Scientist: The target is large ribosomal subunit protein uL22 from a Poribacteria bacterium. Its sequence: MSARAVAKNAPLSAQKVRLVADLVRNKTVNEAVDLLHYNGNRASHIVGRLLKSAVANAEELDATEAWHEGADLDPDALFVKKIFVDEGVTMKRIRPRARGMAFRVLRRRCHITLEVDDR

The starting minibinder: SPDDQLDTELPEDDPEELRRVYEEKMGEAKKRMDELRAEGASKKRKRKIWMLILELLVVYGDLRQ

Where is the site?

Colleague: On the target's helices between Val29 and Asp62, plus the loop from Asp72 to Asp76. All structures and binding effects here are computed estimates, untested by experiment.

Scientist: Would you expect D62P to destabilise the complex?

Colleague: Yes, likely by a lot. In the binder's second helix, Asp62 hydrogen-bonds to target His45 and salt-bridges to Arg49. Proline only rests against His45 and may distort the helix. Binder Arg64 also loses its backbone bond to target Gly40.

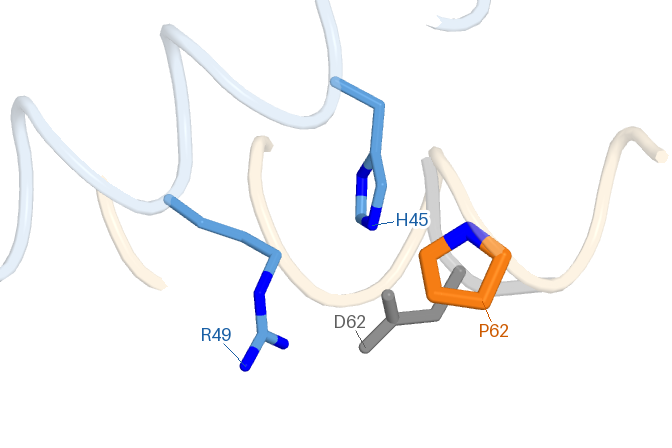
D62P near His45 and Arg49, with the old side chain gray, the new one orange and target residues blue. In every panel, a dashed line is a polar contact in that particular model; the text goes by what most predictions agree on, which may be fewer bonds.

Scientist: How does predicted affinity change with R19E+A38K?

Colleague: It rises, making this the baseline. Neither first-helix position had a steady target contact. Glu19 now hydrogen-bonds to target His37, while binder Tyr22 stops doing so, and Lys38 stays unengaged. The new bond may help, but the replacements aren't separated.

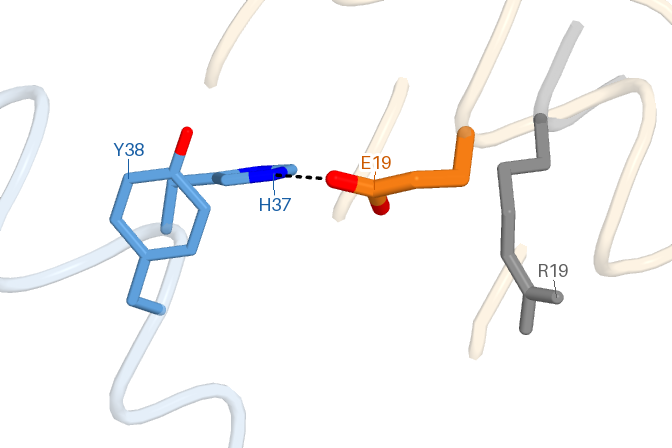
R19E near target His37 and Tyr38.

Scientist: Does binding survive W50I+L57K intact?

Colleague: No, it is predicted to weaken sharply, with no reliable placement of the binder. Trp50 contacted target Val29, Val55 and Pro75, and Leu57 sat against Val33, Leu36 and His37. Burying lysine's charge there could be costly, though either replacement may contribute.

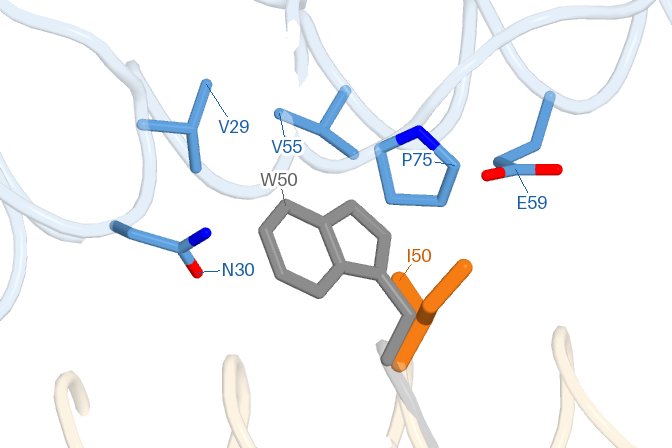
W50I, laid onto the earlier pose, near target Val29, Val55 and Pro75.

Scientist: Would V58Q+Y60N destabilise the complex?

Colleague: Yes, likely severely. Gln58 lies against target Arg49 and Lys52 as valine did, and Asn60 trades tyrosine's packing on His37 for a hydrogen bond. Lost nonpolar surface may matter, but the contacts hardly explain so large a drop.

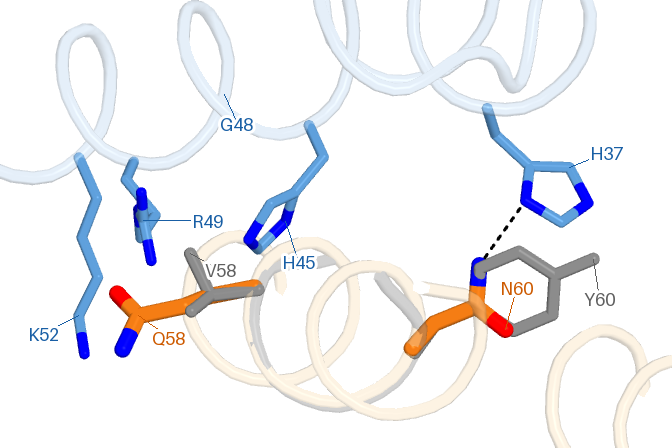
V58Q+Y60N near target His37, Arg49 and Lys52.

Scientist: What happens to predicted affinity with R37L+L57I?

Colleague: It falls steeply, and the binder's position becomes uncertain. Leucine cannot replace Arg37's salt bridge to target Asp76, and isoleucine, branched near the backbone, may fit Leu57's niche poorly.

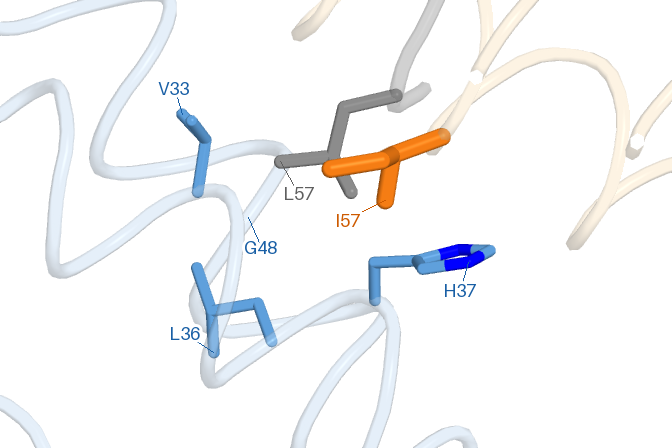
L57I near target Val33, Leu36 and His37.

Scientist: Does binding survive K43R+V58S+D62S?

Colleague: It is predicted to weaken greatly. Arg43 keeps lysine's salt bridges to the target's Asp62 and Asp72. However, Ser58 only grazes Arg49 and Lys52, and Ser62 retains a backbone hydrogen bond with His45 but no bridge to Arg49. The serines seem the likelier cause.

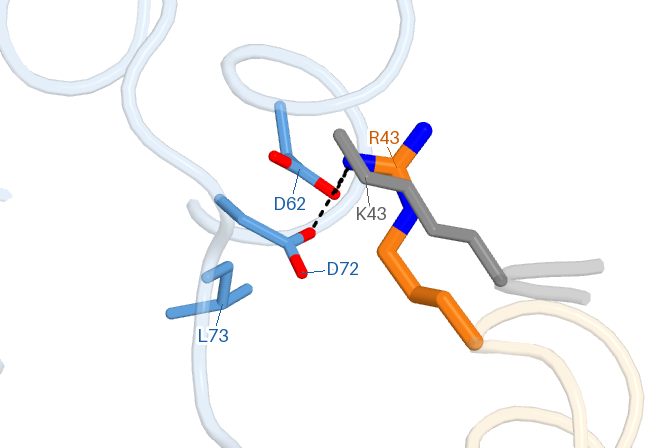
K43R near target Asp62, Asp72 and Leu73.

Scientist: Would you expect D4E+D13G+K46I to destabilise the complex?

Colleague: No, it is likely stabilised, and this step becomes the baseline. Loop positions 4 and 13 and second-helix position 46 make no steady target contact before or after. Binder Arg47 gains a hydrogen bond to target Leu73's backbone, so the benefit may be indirect.

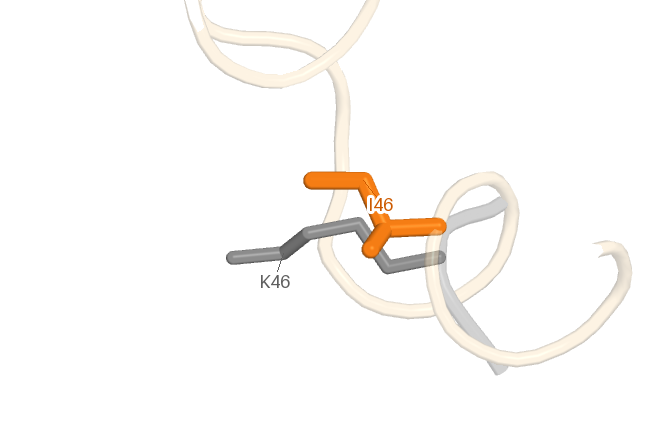
K46I, with no target residue close enough to draw.

Scientist: Describe the change in predicted affinity from K43R+R47K+L54W.

Colleague: It falls sharply, leaving no dependable pose. Arg47 bridged target Glu59 and Asp62 while bonding to Leu73, a network lysine may struggle to span. Tryptophan may also crowd Leu54's place against target Leu51, Lys52 and Val55. The effect of Arg43 can't be separated out.

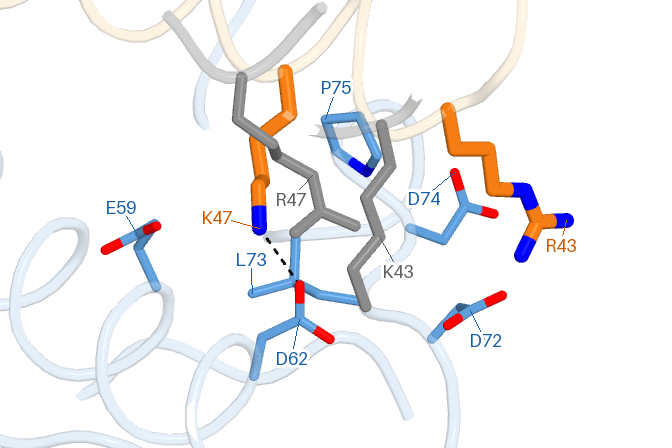
R47K and K43R near target Glu59, Asp62 and Asp72.

Scientist: Does binding come through L54A intact?

Colleague: No, the predicted loss is large. Alanine touches target Lys52 but no longer reaches Leu51 or Val55, and binder Lys43 loses its bridge to Asp72. This single replacement suggests that leucine fills an important hydrophobic space.

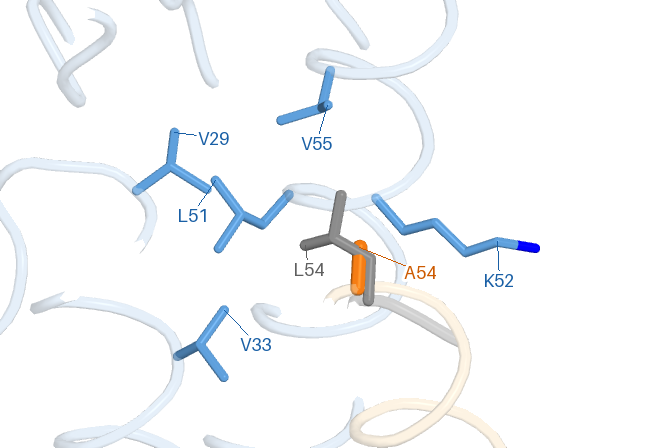
L54A near target Leu51, Lys52 and Val55.

Scientist: Would E23L+M33L+Y60L destabilise the complex?

Colleague: Yes, likely a great deal. Position 23 still just brushes target His37, and position 33 loses a faint contact with Pro75. Leu60 scarcely reaches His37, which also loses binder Glu19 and Tyr22, while the Lys43 bridge to target Asp72 breaks. Binder Arg47 and Leu54 gain packing, but apparently too little to compensate.

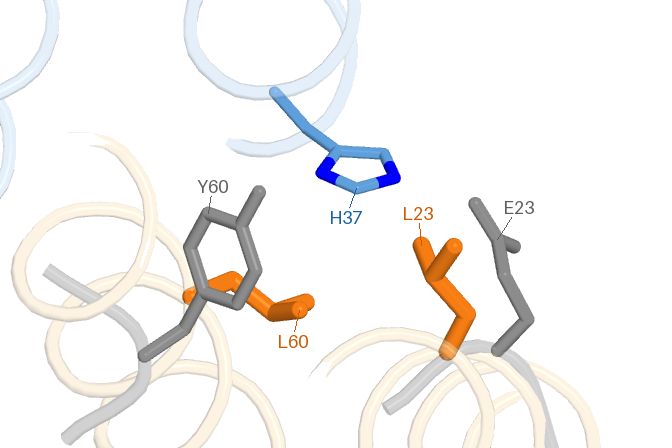
E23L and Y60L near target His37, with the old binder laid onto the new pose.

Scientist: How does predicted affinity respond to R37Y+R47S+L57M?

Colleague: It drops steeply, and no convincing complex emerges. Tyrosine and serine cannot supply the arginines' bridges to target Asp76, Glu59 and Asp62, and methionine reshapes the side chain facing Val33 and Leu36. Any of these could contribute.

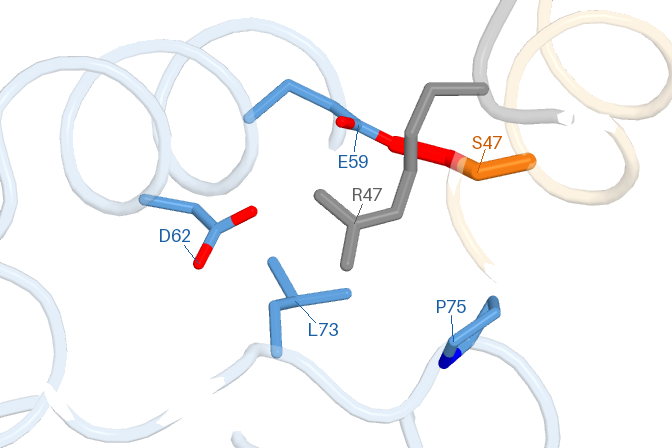
R47S near target Glu59, Asp62 and Leu73.

Scientist: Does binding survive R37L+R47T+V58N?

Colleague: No, it is predicted to be far weaker, again without a trustworthy pose. The same two positive charges disappear opposite acidic target residues, and polar asparagine replaces the valine that lay along Arg49 and Lys52.

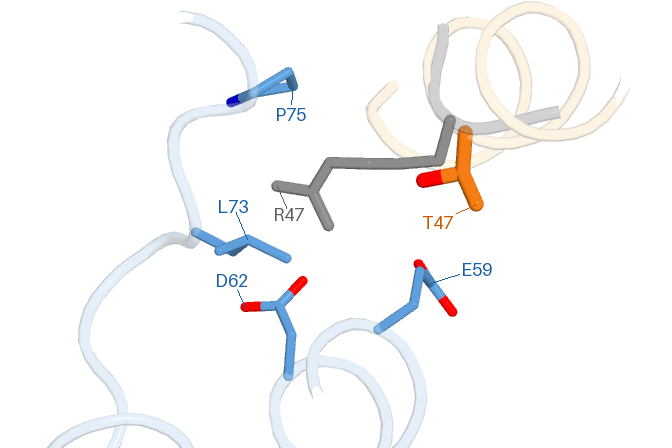
R47T, laid onto the earlier pose, near target Glu59, Asp62 and Leu73.

Scientist: Would you expect W50L to destabilise the complex?

Colleague: No, it is likely stabilised, giving a new baseline. Leucine keeps target Val29 and Pro75 but gives up tryptophan's contacts with Val55 and Leu78 and its hydrogen bond to Asn30. Binder Lys43 trades its Asp72 salt bridge for packing against Asp72, Asp74 and Pro75. Perhaps less bulk lets the helix settle against that loop.

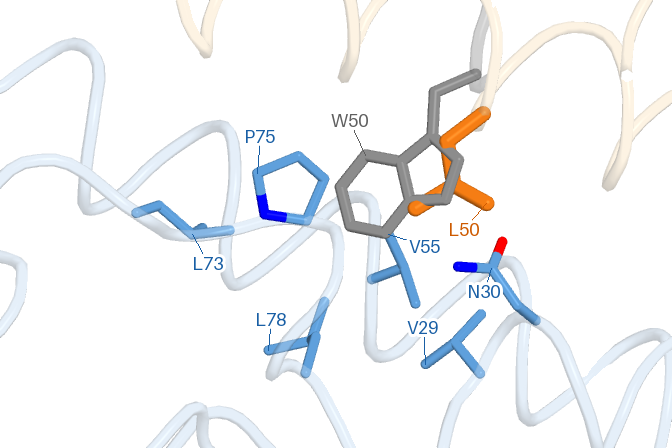
W50L near target Val29, Asn30, Val55 and Pro75.

Scientist: What does K43E+L50V+Q65L do to predicted affinity?

Colleague: It falls. Glu43 puts negative charge beside target Asp72 and Asp74, and Val50 only skims Val29, Val55 and Pro75. Terminal Leu65 contacts His45 as glutamine did. Binder Glu23 gains a hydrogen bond to His37, but Arg47 loses a bridge to Asp72. Repulsion and looser packing are both plausible causes.

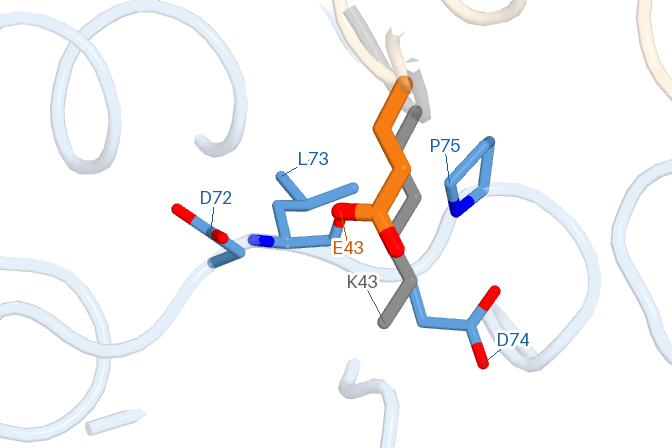
K43E near target Asp72, Asp74 and Pro75.

Scientist: Does binding survive Y60F+G61A intact?

Colleague: Yes, it is predicted to stay about the same, so the baseline stands. Phenylalanine meets target His37 as tyrosine did, suggesting the hydroxyl is dispensable. Ala61 makes fuller contact with His45 than glycine, without a clear benefit.

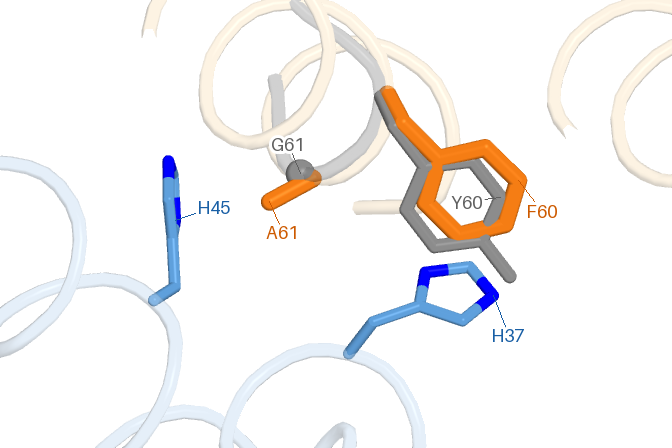
Y60F+G61A near target His37 and His45.

Scientist: Would I53M destabilise the complex?

Colleague: No, stability likely stays about level, and the baseline is kept. Isoleucine rested on target Val33, whereas methionine only grazes it and Asn30. Binder Met26 and Leu54 pick up Val33, perhaps compensating.

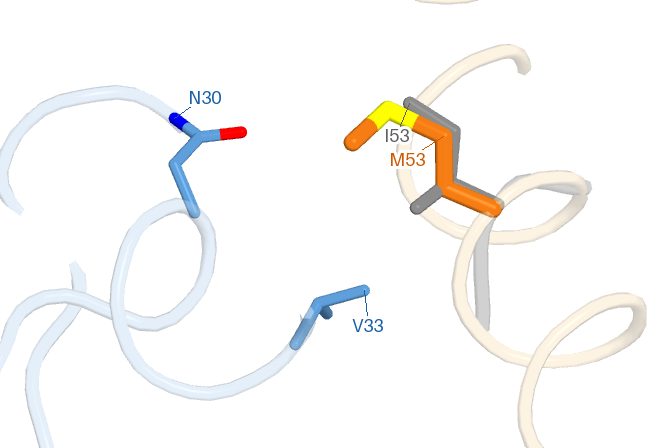
I53M near target Asn30 and Val33.

Scientist: Which design is best overall?

Colleague: The one carrying D4E+D13G+R19E+A38K+K46I+W50L. It is predicted to bind far better than the start, with a confidently modelled interface: SPDEQLDTELPEGDPEELERVYEEKMGEAKKRMDELRKEGASKKRIRKILMLILELLVVYGDLRQ

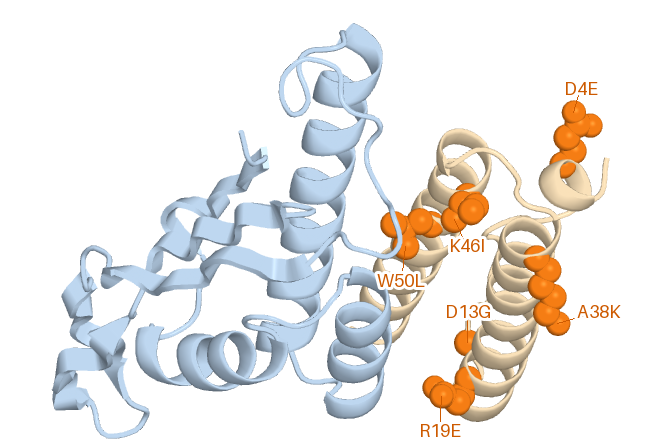
The final complex, with the target pale blue, the binder pale orange and side chains that differ from the start as orange spheres.

Scientist: What does this target want from a binder?

Colleague: The predictions favor a helix with a hydrophobic stripe: Leu50 against target Val29 and Pro75, Leu54 against Leu51 and Val55, Leu57 against Val33 and Leu36, and Val58 along Arg49 and Lys52. Size matters, since leucine beats tryptophan at 50 and alanine at 54.

Around that stripe, they favor positive binder residues at 37, 43 and 47 facing the target's acidic patch, especially Arg47 with its bonds to Glu59, Asp62, Asp72 and Leu73. Target His37 is well served by binder Glu19 and an aromatic ring at 60, and His45 by binder Asp62.

Avoid proline at 62, polar residues in the stripe, negative charge at 43 and loss of the arginines at 37 and 47. Apart from the proline, those warnings rest on combined replacements, so individual blame remains uncertain.